Client: The target is a bacterial DUF3782 domain-containing protein, possibly just one domain of it: MNDKNEKEAEIDLLLVNKEYSLAVETKTTLTVEDIKNYIQRLDKLQKYPIRTILNTKLIGAVAGINIESDAGKYAYSQGLFVLKQKGEIVEIANDDKFKPREWEIK

My starting antibody Fv, numbered sequentially along each chain, is: VH: QVQLQESGAELMKPGASVKLSCKTSGYTFTDYNIEWLKQRPGHGLEWVGEIDPKDGRTKYNEKFKGRATFTADTSSNMAYMQLSSLTTEDSAIYYCARVNHDLGNLDDYWGQGTSVTVSS VL: DIVMTQSPSSLSVSAGEKVTLSCKSSQSLLLFSGDTNMLAWYQQKPGQAPKLLIYGASKRFSGVPDRFTGSGSGTDFTLTISSVQAEDLAVYYCQNYLGVVLTFGAGTKLELK

This is the structural model for those sequences.
């Protein structure tokens, strides 16, 4: 029986180099409330960082298969990348004028 | 080749201060943090803290805050740890180690250790 | 601080035996609920500094023989030595590197009979 043990197959991806950290939160359906909660987590990470992201500028991204109508606009307005996931394909929904918010760590 | 060379053994009395040194070579000193670790027999390893030599920023384990002080001298590629108000529980081997970002900020090269003995 | 608990504290085995060392953390070491565990294993021979064996819970560091295998996830981790050699006599430490404060287990001493 496939219960929903992996119903939110959220894979938080962290990509780190010497200057930047990129955190990606994935939801099956992305809502404004998900984005608000994610921003609070990034704020908390800036204040209480984990070791891996020390001395970097943290960039946030949210990804979803289904993106609620206002969620994409809200994420953009908050300086987050918006990624639309279609199975194995990921598309950046942000336009060329987008400027990501940087959470400076340390 | 990356090397961290620590200062020699220290014999100290309670209440004194000790300053340990860690000379680095074989890499760009300001590109990597230096960590300090304490090893007592029977207690394993404890993280004392770290310093970023680029700007002098430090983080300390709360157990040592106020007693441990890290400094770095970029002109000589030297890192230092000063530990004050020594007690017999500070008797240990102290290591400096280089933090490797590519491993997730994990220590890849260690000094040989400095033995500190505190006895009345 | 994340507390690391190792067992057993010491182990005496014959050459060629398989050994398994246990390490438990007081909190999950999974990075962001992902698949990477920020757990390392070190080997320390007498009179030497610790040497890195395993990082990311399961990845062998450069030059580490294939007989060393790290496994586990979340809070429960193991180091397995498939066929113990004489040069494997050491104290083995597990280490958390998820938190800013690095914490180590108390170590497991491996002795040969």
């Amino acid at each position: 029986m496939n219960d929903k043990n992996e119903k939110e197959a959220e894979i938080d991806l962290l990509l780190v180099n010497k200057e930047y950290s990129l955190a990606v939160e994935t939801k099956t359906t992305l809502t404004v409330e998900d984005i608000k909660n994610y921003i609070q987590r990034l704020d908390k990470l800036q204040k209480y960082p984990i070791r891996t992201i020390l001395n970097t500028k943290l960039i946030g991204a949210v990804a979803g298969i289904n993106i609620e109508s206002d969620a994409g606009k809200y994420a953009y307005s908050q300086g987050l990348f918006v990624l639309k996931q279609k199975g194995e394909i990921v598309e950046i929904a942000n336009d060329d004028k987008f400027k990501p918010r940087e959470w400076e760590i340390k | 080749q990356v090397q961290l060379q620590e200062s020699g053994a220290e014999l100290m009395k309670p209440g004194a201060s000790v300053k340990l040194s860690c000379k680095t070579s074989g890499y760009t000193f300001t590109d990597y943090n230096i960590e300090w670790l304490k090893q007592r027999p029977g207690h394993g390893l404890e993280w004392v803290g770290e310093i970023d030599p680029k700007d002098g920023r430090t983080k300390y384990n709360e157990k040592f805050k106020g007693r441990a002080t890290f400094t770095a001298d970029t002109s000589s590629n030297m890192a230092y740890m000063q530990l004050s108000s020594l007690t017999t529980e500070d008797s240990a081997i102290y290591y400096c180690a280089r933090v490797n970002h590519d491993l997730g900020n994990l220590d890849d090269y260690w000094g040989q250790g400095t033995s500190v003995t505190v006895s009345s | 601080d994340i507390v690391m608990t190792q067992s057993p504290s010491s182990l005496s085995v014959s050459a060629g035996e398989k050994v398994t060392l246990s390490c438990k953390s007081s909190q999950s070491l999974l990075l962001f609920s992902g698949d990477t565990n920020m757990l390392a294993w070190y080997q320390q021979k007498p009179g030497q500094a610790p040497k890195l064996l395993i990082y990311g819970a399961s990845k062998r560091f450069s030059g580490v023989p294939d007989r060393f295998t790290g496994s586990g996830s979340g809070t429960d981790f193991t180091l397995t030595i498939s066929s113990v050699q004489a040069e494997d006599l050491a104290v083995y430490y597990c280490q958390n590197y998820l938190g800013v404060v690095l914490t180590f287990g108390a170590g497991t001493k491996l002795e040969l009979k």

What is the site like?

Consultant: It spans helix, strand and loop. Target R51 forms salt bridges with heavy E35 and E50, hydrogen-bonds with heavy N105 and the backbones of light L98 and V100, and rests against light L102. Nearby, target L14, L45, I50 and L54 offer hydrophobic surface. All structures and binding outcomes here are computer predictions, not measurements.

Client: Is it correct that heavy D31Y/N105T with light L102Q outperforms the start, our incumbent?

Consultant: No, it is predicted to underperform. Heavy N105 and light L102 both engage target R51 in the incumbent, while heavy D31 only grazes K18. The design has no reliable pose, so disruption around R51 is just an inference.

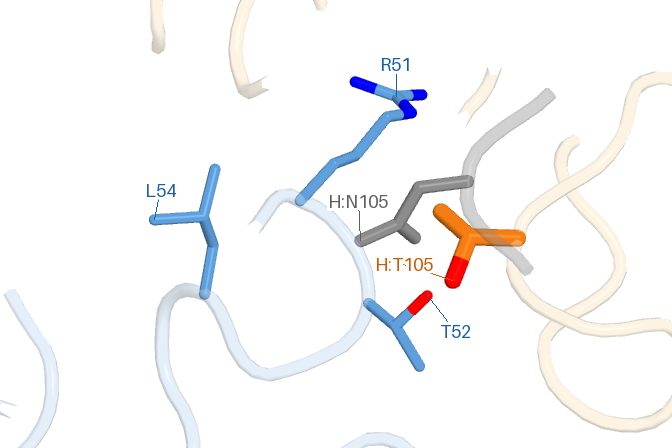
Heavy N105T near target R51, T52 and L54, with the old side chain gray, the new one orange and target residues blue. Here and below, any dashes link polar atoms that lie close in one sampled model; the description keeps to bonds found in a majority of the models.

Client: Is light F32K/Y97L better, worse or the same?

Consultant: Far worse, as predicted, with no dependable pose. Light F32 covers target L14, L45 and I50, a greasy patch that probably suits lysine poorly. Light Y97 only brushes R51, but its replacement may matter too.

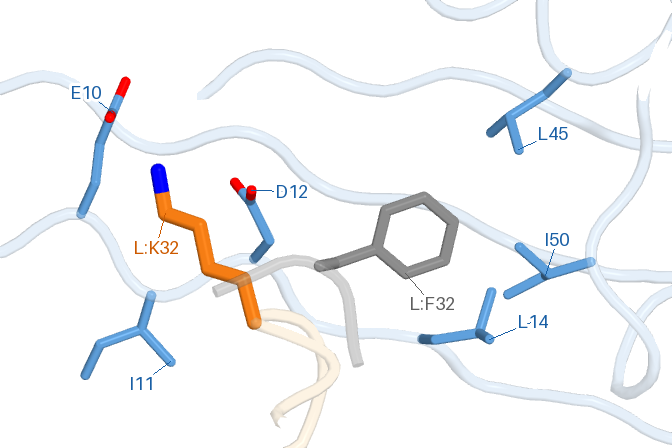
Light F32K, overlaid on the earlier pose, near target L14, L45 and I50.

Client: Label heavy D52E with light L102W as gain, loss or neutral.

Consultant: A large predicted loss. Heavy D52 has no lasting target contact, whereas light L102 lies against target R51. Tryptophan may crowd that arginine, though the design's placement is too uncertain to tell.

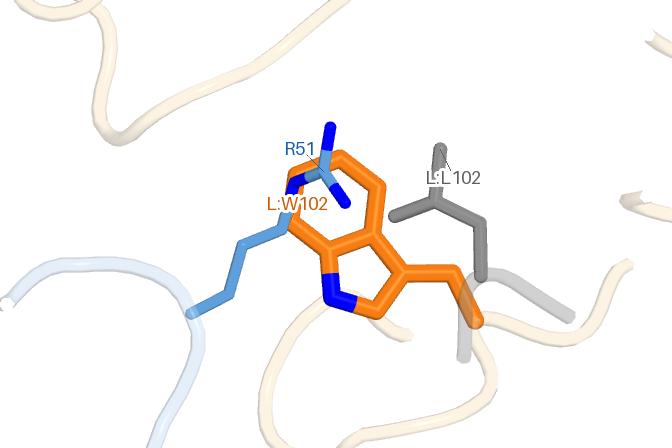
Light L102W, overlaid on the earlier pose, beside target R51.

Client: Would heavy N33L with light L102H leave binding unaffected?

Consultant: No, predicted binding drops sharply, and no convincing pose emerges. Heavy N33 skims target N55. A polar ring at light 102 may support target R51 less well than leucine, but either mutation could be responsible.

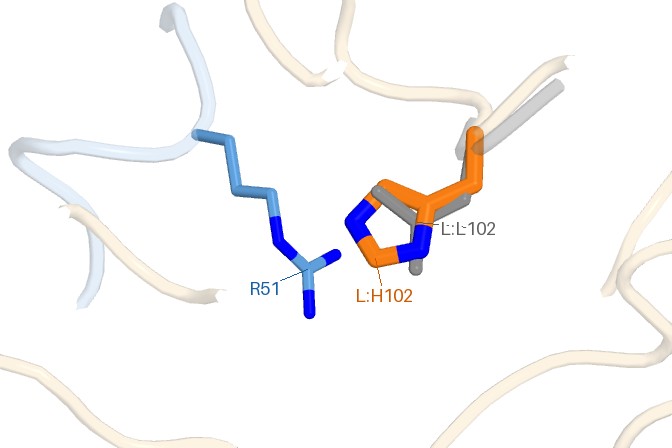
Light L102H, overlaid on the earlier pose, beside target R51.

Client: Is light L31S/L102W an upgrade?

Consultant: No, a steep predicted downgrade, without a trustworthy pose. The original leucines touch target L14 and R51 respectively; serine offers less hydrophobic surface and tryptophan needs more room. Every light L102 replacement so far fares badly, though always alongside other mutations.

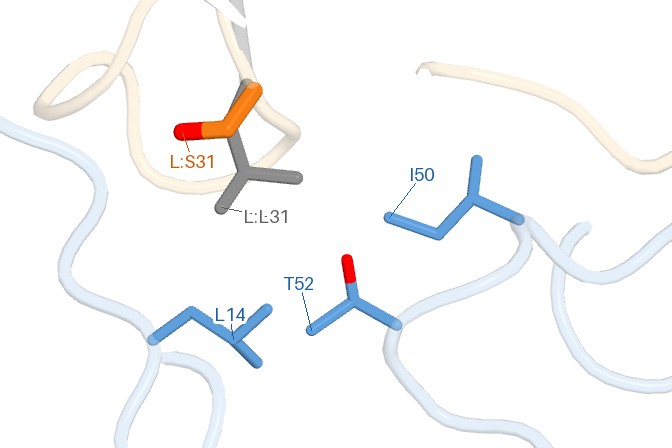
Light L31S, overlaid on the earlier pose, near target L14, I50 and T52.

Client: Is it correct that light F32P outperforms the incumbent?

Consultant: Correct, it is predicted to, and becomes the incumbent. Proline gives up phenylalanine's contacts with target L14 and L45, keeps I50 and adds I11. Light S33 now meets target L13, and light V100 meets P49. A compact, rigid, nonpolar residue plausibly shapes CDR-L1 for a closer fit.

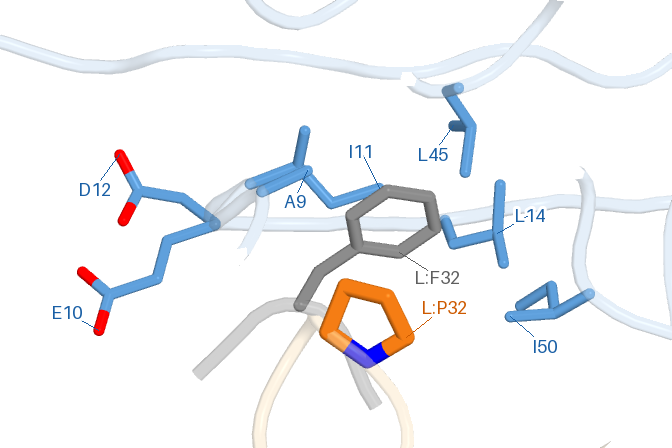
Light F32P near target I11, L14, L45 and I50.

Client: Is heavy D52N with light S33G/L39V better, worse or the same?

Consultant: Better in the prediction, so all three carry forward. Light G33 trades serine's contact with target L13 for backbone-to-backbone hydrogen bonds with I11 and L14, while light L31 settles against L14 and T52. Heavy N52 just grazes target N55, and light 39 stays out of contact. Glycine's flexibility may allow the backbone pairing, but its contribution is not isolated.

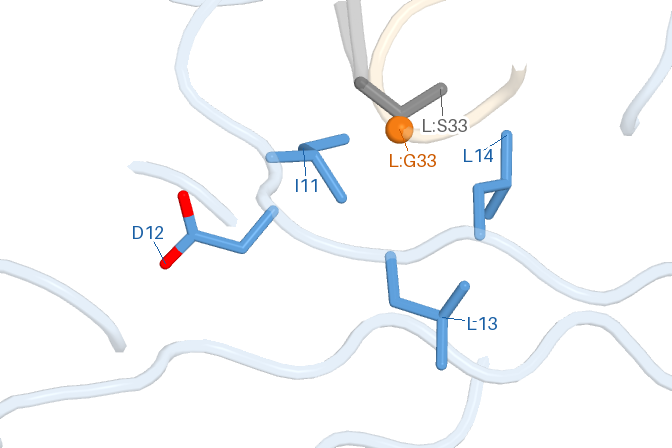
Light S33G beside target I11, D12, L13 and L14.

Client: Label heavy N105W as gain, loss or neutral.

Consultant: A large predicted loss, from this mutation alone. Heavy N105 hydrogen-bonds with target R51 through both its backbone and its side chain. With tryptophan there is no credible pose, suggesting that this spot needs the small polar amide.

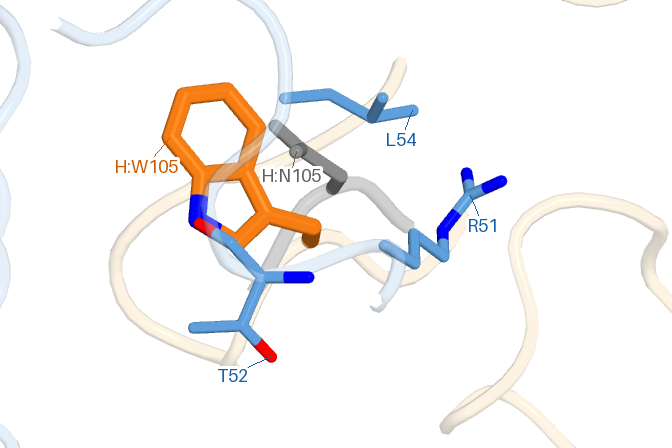
Heavy N105W near target R51, T52 and L54.

Client: Would heavy N105F with light G33A leave binding unaffected?

Consultant: No, expected binding falls steeply and the pose is unresolved. Phenylalanine cannot make asparagine's side-chain hydrogen bond to target R51, and alanine may hinder the light chain's backbone pairing with I11 and L14.

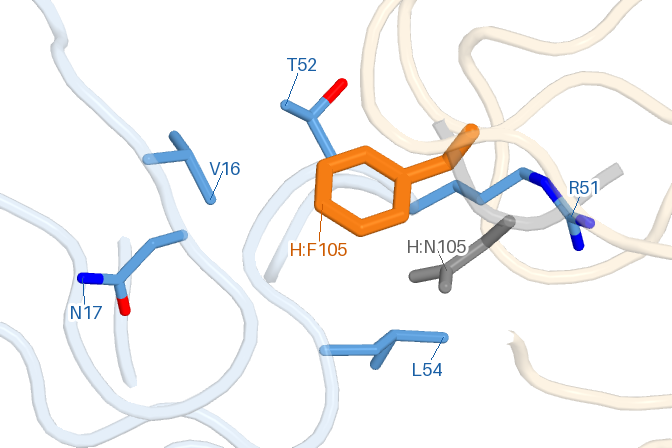
Heavy N105F near target N17, R51, T52 and L54.

Client: Is heavy N105F with light L31V an upgrade?

Consultant: No, a large modelled downgrade. Heavy F105 keeps the backbone bond to target R51 and touches R51 and T52, but the side-chain bond is gone. The shorter light V31 scarcely reaches L14 and I50, losing leucine's packing on L14 and T52. Heavy H101 leaves target N17 and K18, and a new hydrogen bond from heavy R57 to N55 apparently cannot compensate.

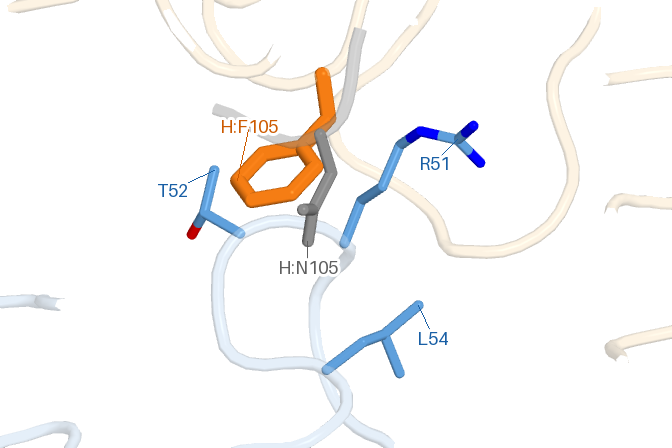
Heavy N105F beside target R51, T52 and L54.

Client: Is it correct that heavy D31T with light Y97L/G99Y outperforms the incumbent?

Consultant: No, it is predicted to underperform badly, with no settled pose. Heavy D31 only skims target K18, as light Y97 and G99 do R51, so these faint contacts do not explain the drop.

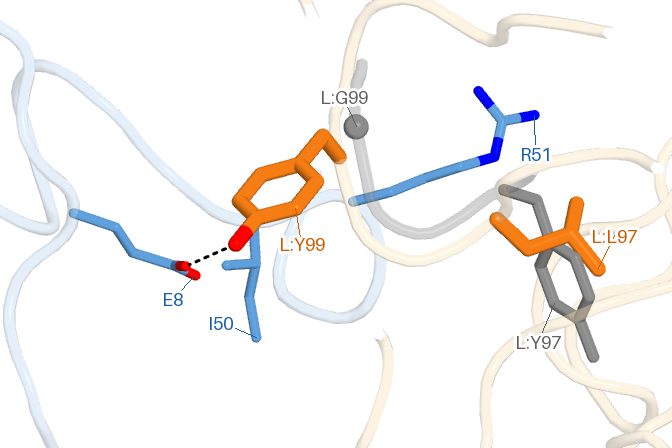
Light G99Y/Y97L near target E8, I50 and R51.

Client: Is light Y97E better, worse or the same?

Consultant: Far worse, by prediction. Glutamate might seem a natural partner for target R51, yet it forms no salt bridge and, like tyrosine, hardly reaches it. Heavy H101 also loses its hold on target N17. Perhaps the tyrosine supports the arrangement of the binding loops.

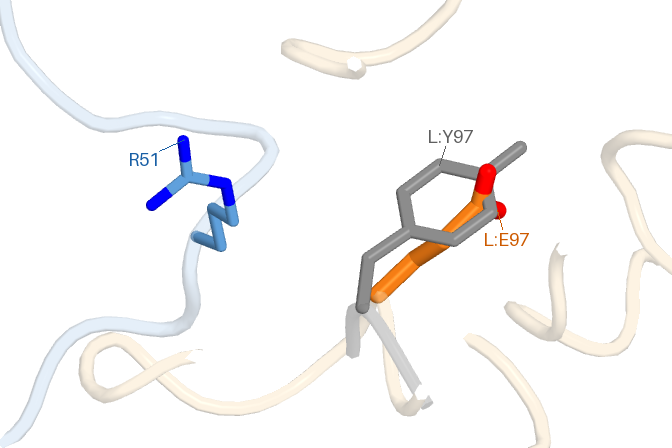
Light Y97E near target R51.

Client: Label light G99R/V101A as gain, loss or neutral.

Consultant: A predicted gain, giving a new incumbent. Where glycine merely brushes target R51, light R99 reaches E8, lying against it and forming a salt bridge. Light 101 has no persistent contact before or after. The charge pair is the likelier cause, though the mutations are not separated.

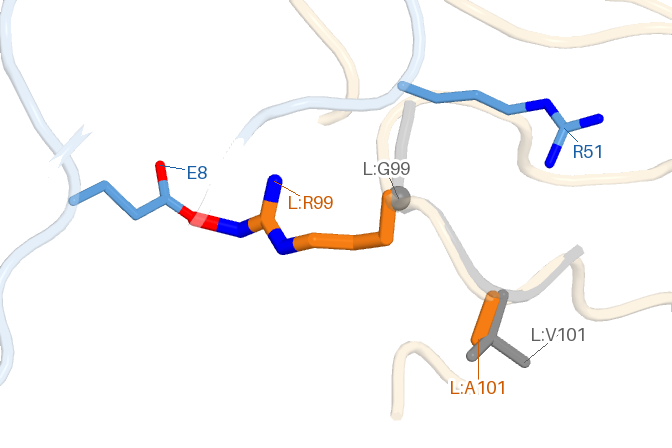
Light G99R/V101A with target E8 and R51.

Client: Would heavy Y32H leave binding unaffected?

Consultant: Yes, predicted binding is essentially unchanged. Neither ring makes steady contact with the target, which probably explains the tolerance. The incumbent keeps its tyrosine.

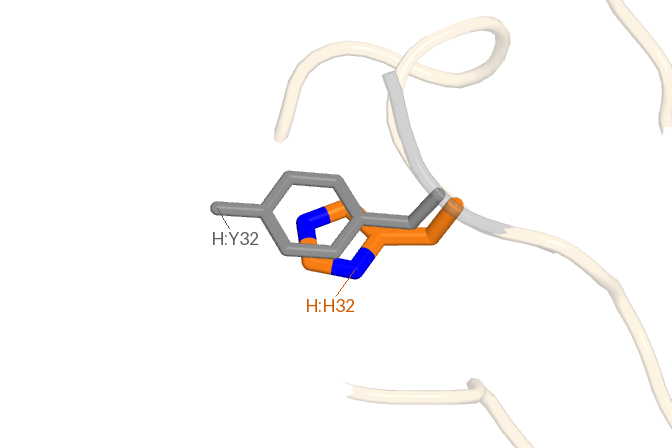
Heavy Y32H, with no target residue close enough to be drawn.

Client: Is heavy K59T/H101Y with light G33M an upgrade?

Consultant: No, a major predicted downgrade. Heavy T59 loses lysine's contact with target L54 and its hydrogen bond to the K106 backbone. Heavy Y101 keeps K18 but not N17. Light M33 touches target I11, L13, L14 and I50, but glycine's backbone bonds vanish and light L31 leaves L14. The added packing and a new salt bridge from heavy D31 to target K18 seem insufficient to offset this.

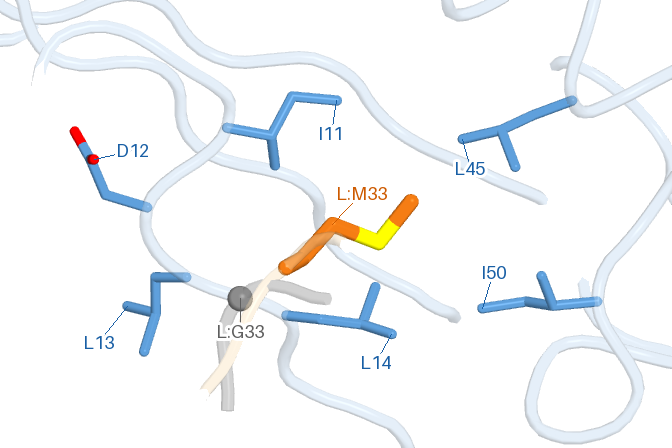
Light G33M among target I11, L13, L14 and I50.

Client: Is it correct that heavy E50A/H101N with light G33L outperforms the incumbent?

Consultant: No, it is expected to fall far short. Heavy A50 forfeits a salt bridge to target R51, and heavy N101 keeps only K18. Light L33 lies along target I11, D12 and L13, its backbone bonding to L13 instead of I11 and L14. Light L31 shifts from L14 to I50, and light V100 leaves P49. Heavy Y32 gains a hydrogen bond to target K18 and light M38 reaches T52, but the lost bridge and altered pairing plausibly cost more.

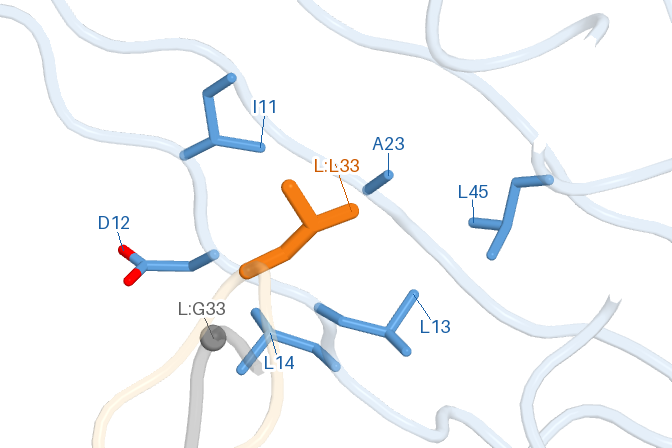
Light G33L beside target I11, D12, L13 and L14.

Client: Is light G33S/Y97H better, worse or the same?

Consultant: Far worse in the prediction. Restoring serine exchanges the backbone bonds with target I11 and L14 for contact with L13, and light L31 loses L14. Light H97, like tyrosine, only grazes R51. Since another replacement of Y97 hurts on its own, serine cannot be assigned all the blame.

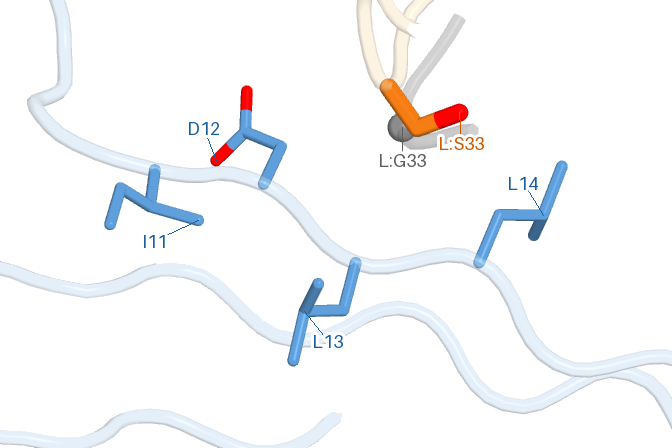
Light G33S beside target I11, D12, L13 and L14.

Client: Which design is best overall?

Consultant: The one with heavy D52N and light F32P/S33G/L39V/G99R/V101A. It is predicted to bind far better than the start, with moderate confidence in its interface: VH: QVQLQESGAELMKPGASVKLSCKTSGYTFTDYNIEWLKQRPGHGLEWVGEINPKDGRTKYNEKFKGRATFTADTSSNMAYMQLSSLTTEDSAIYYCARVNHDLGNLDDYWGQGTSVTVSS VL: DIVMTQSPSSLSVSAGEKVTLSCKSSQSLLLPGGDTNMVAWYQQKPGQAPKLLIYGASKRFSGVPDRFTGSGSGTDFTLTISSVQAEDLAVYYCQNYLRVALTFGAGTKLELK

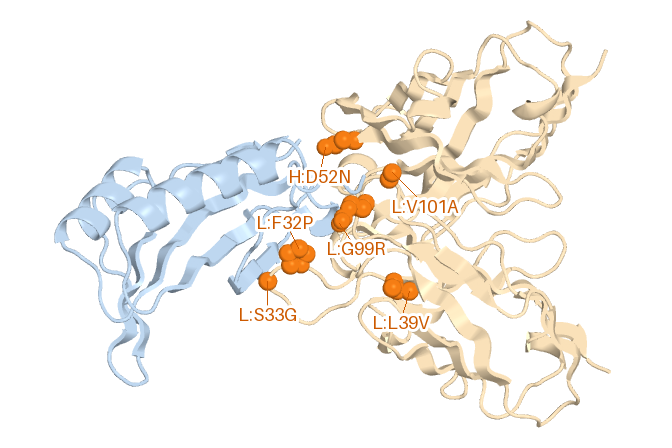
The final complex, with the target pale blue, the binder pale orange and side chains that differ from the start as orange spheres.

Client: What does this target want from a binder?

Consultant: The predictions favor enclosing target R51 with acids at heavy 35 and 50, a small hydrogen-bonding amide at heavy 105, leucine at light 102, and backbone bonds from light L98 and V100, whose side chains cover I50, P49 and L54.

Along target I11 to L14, they favor close backbone pairing, with leucine at light 31, proline at 32 and glycine at 33. At the edges, the best design uses basic side chains: light R99 for target E8, heavy R57 for E104, and heavy K59 for the K106 backbone. Heavy H101 covers target N17 and K18.

They disfavor bulky aromatics at heavy 105 and replacing light Y97, slight as its contact is. Replacing light L31, G33 or L102, or heavy E50, K59 or H101, also looks risky, though that evidence comes only from combined mutations. Extra hydrophobic contact appears a poor trade when it costs backbone hydrogen bonds.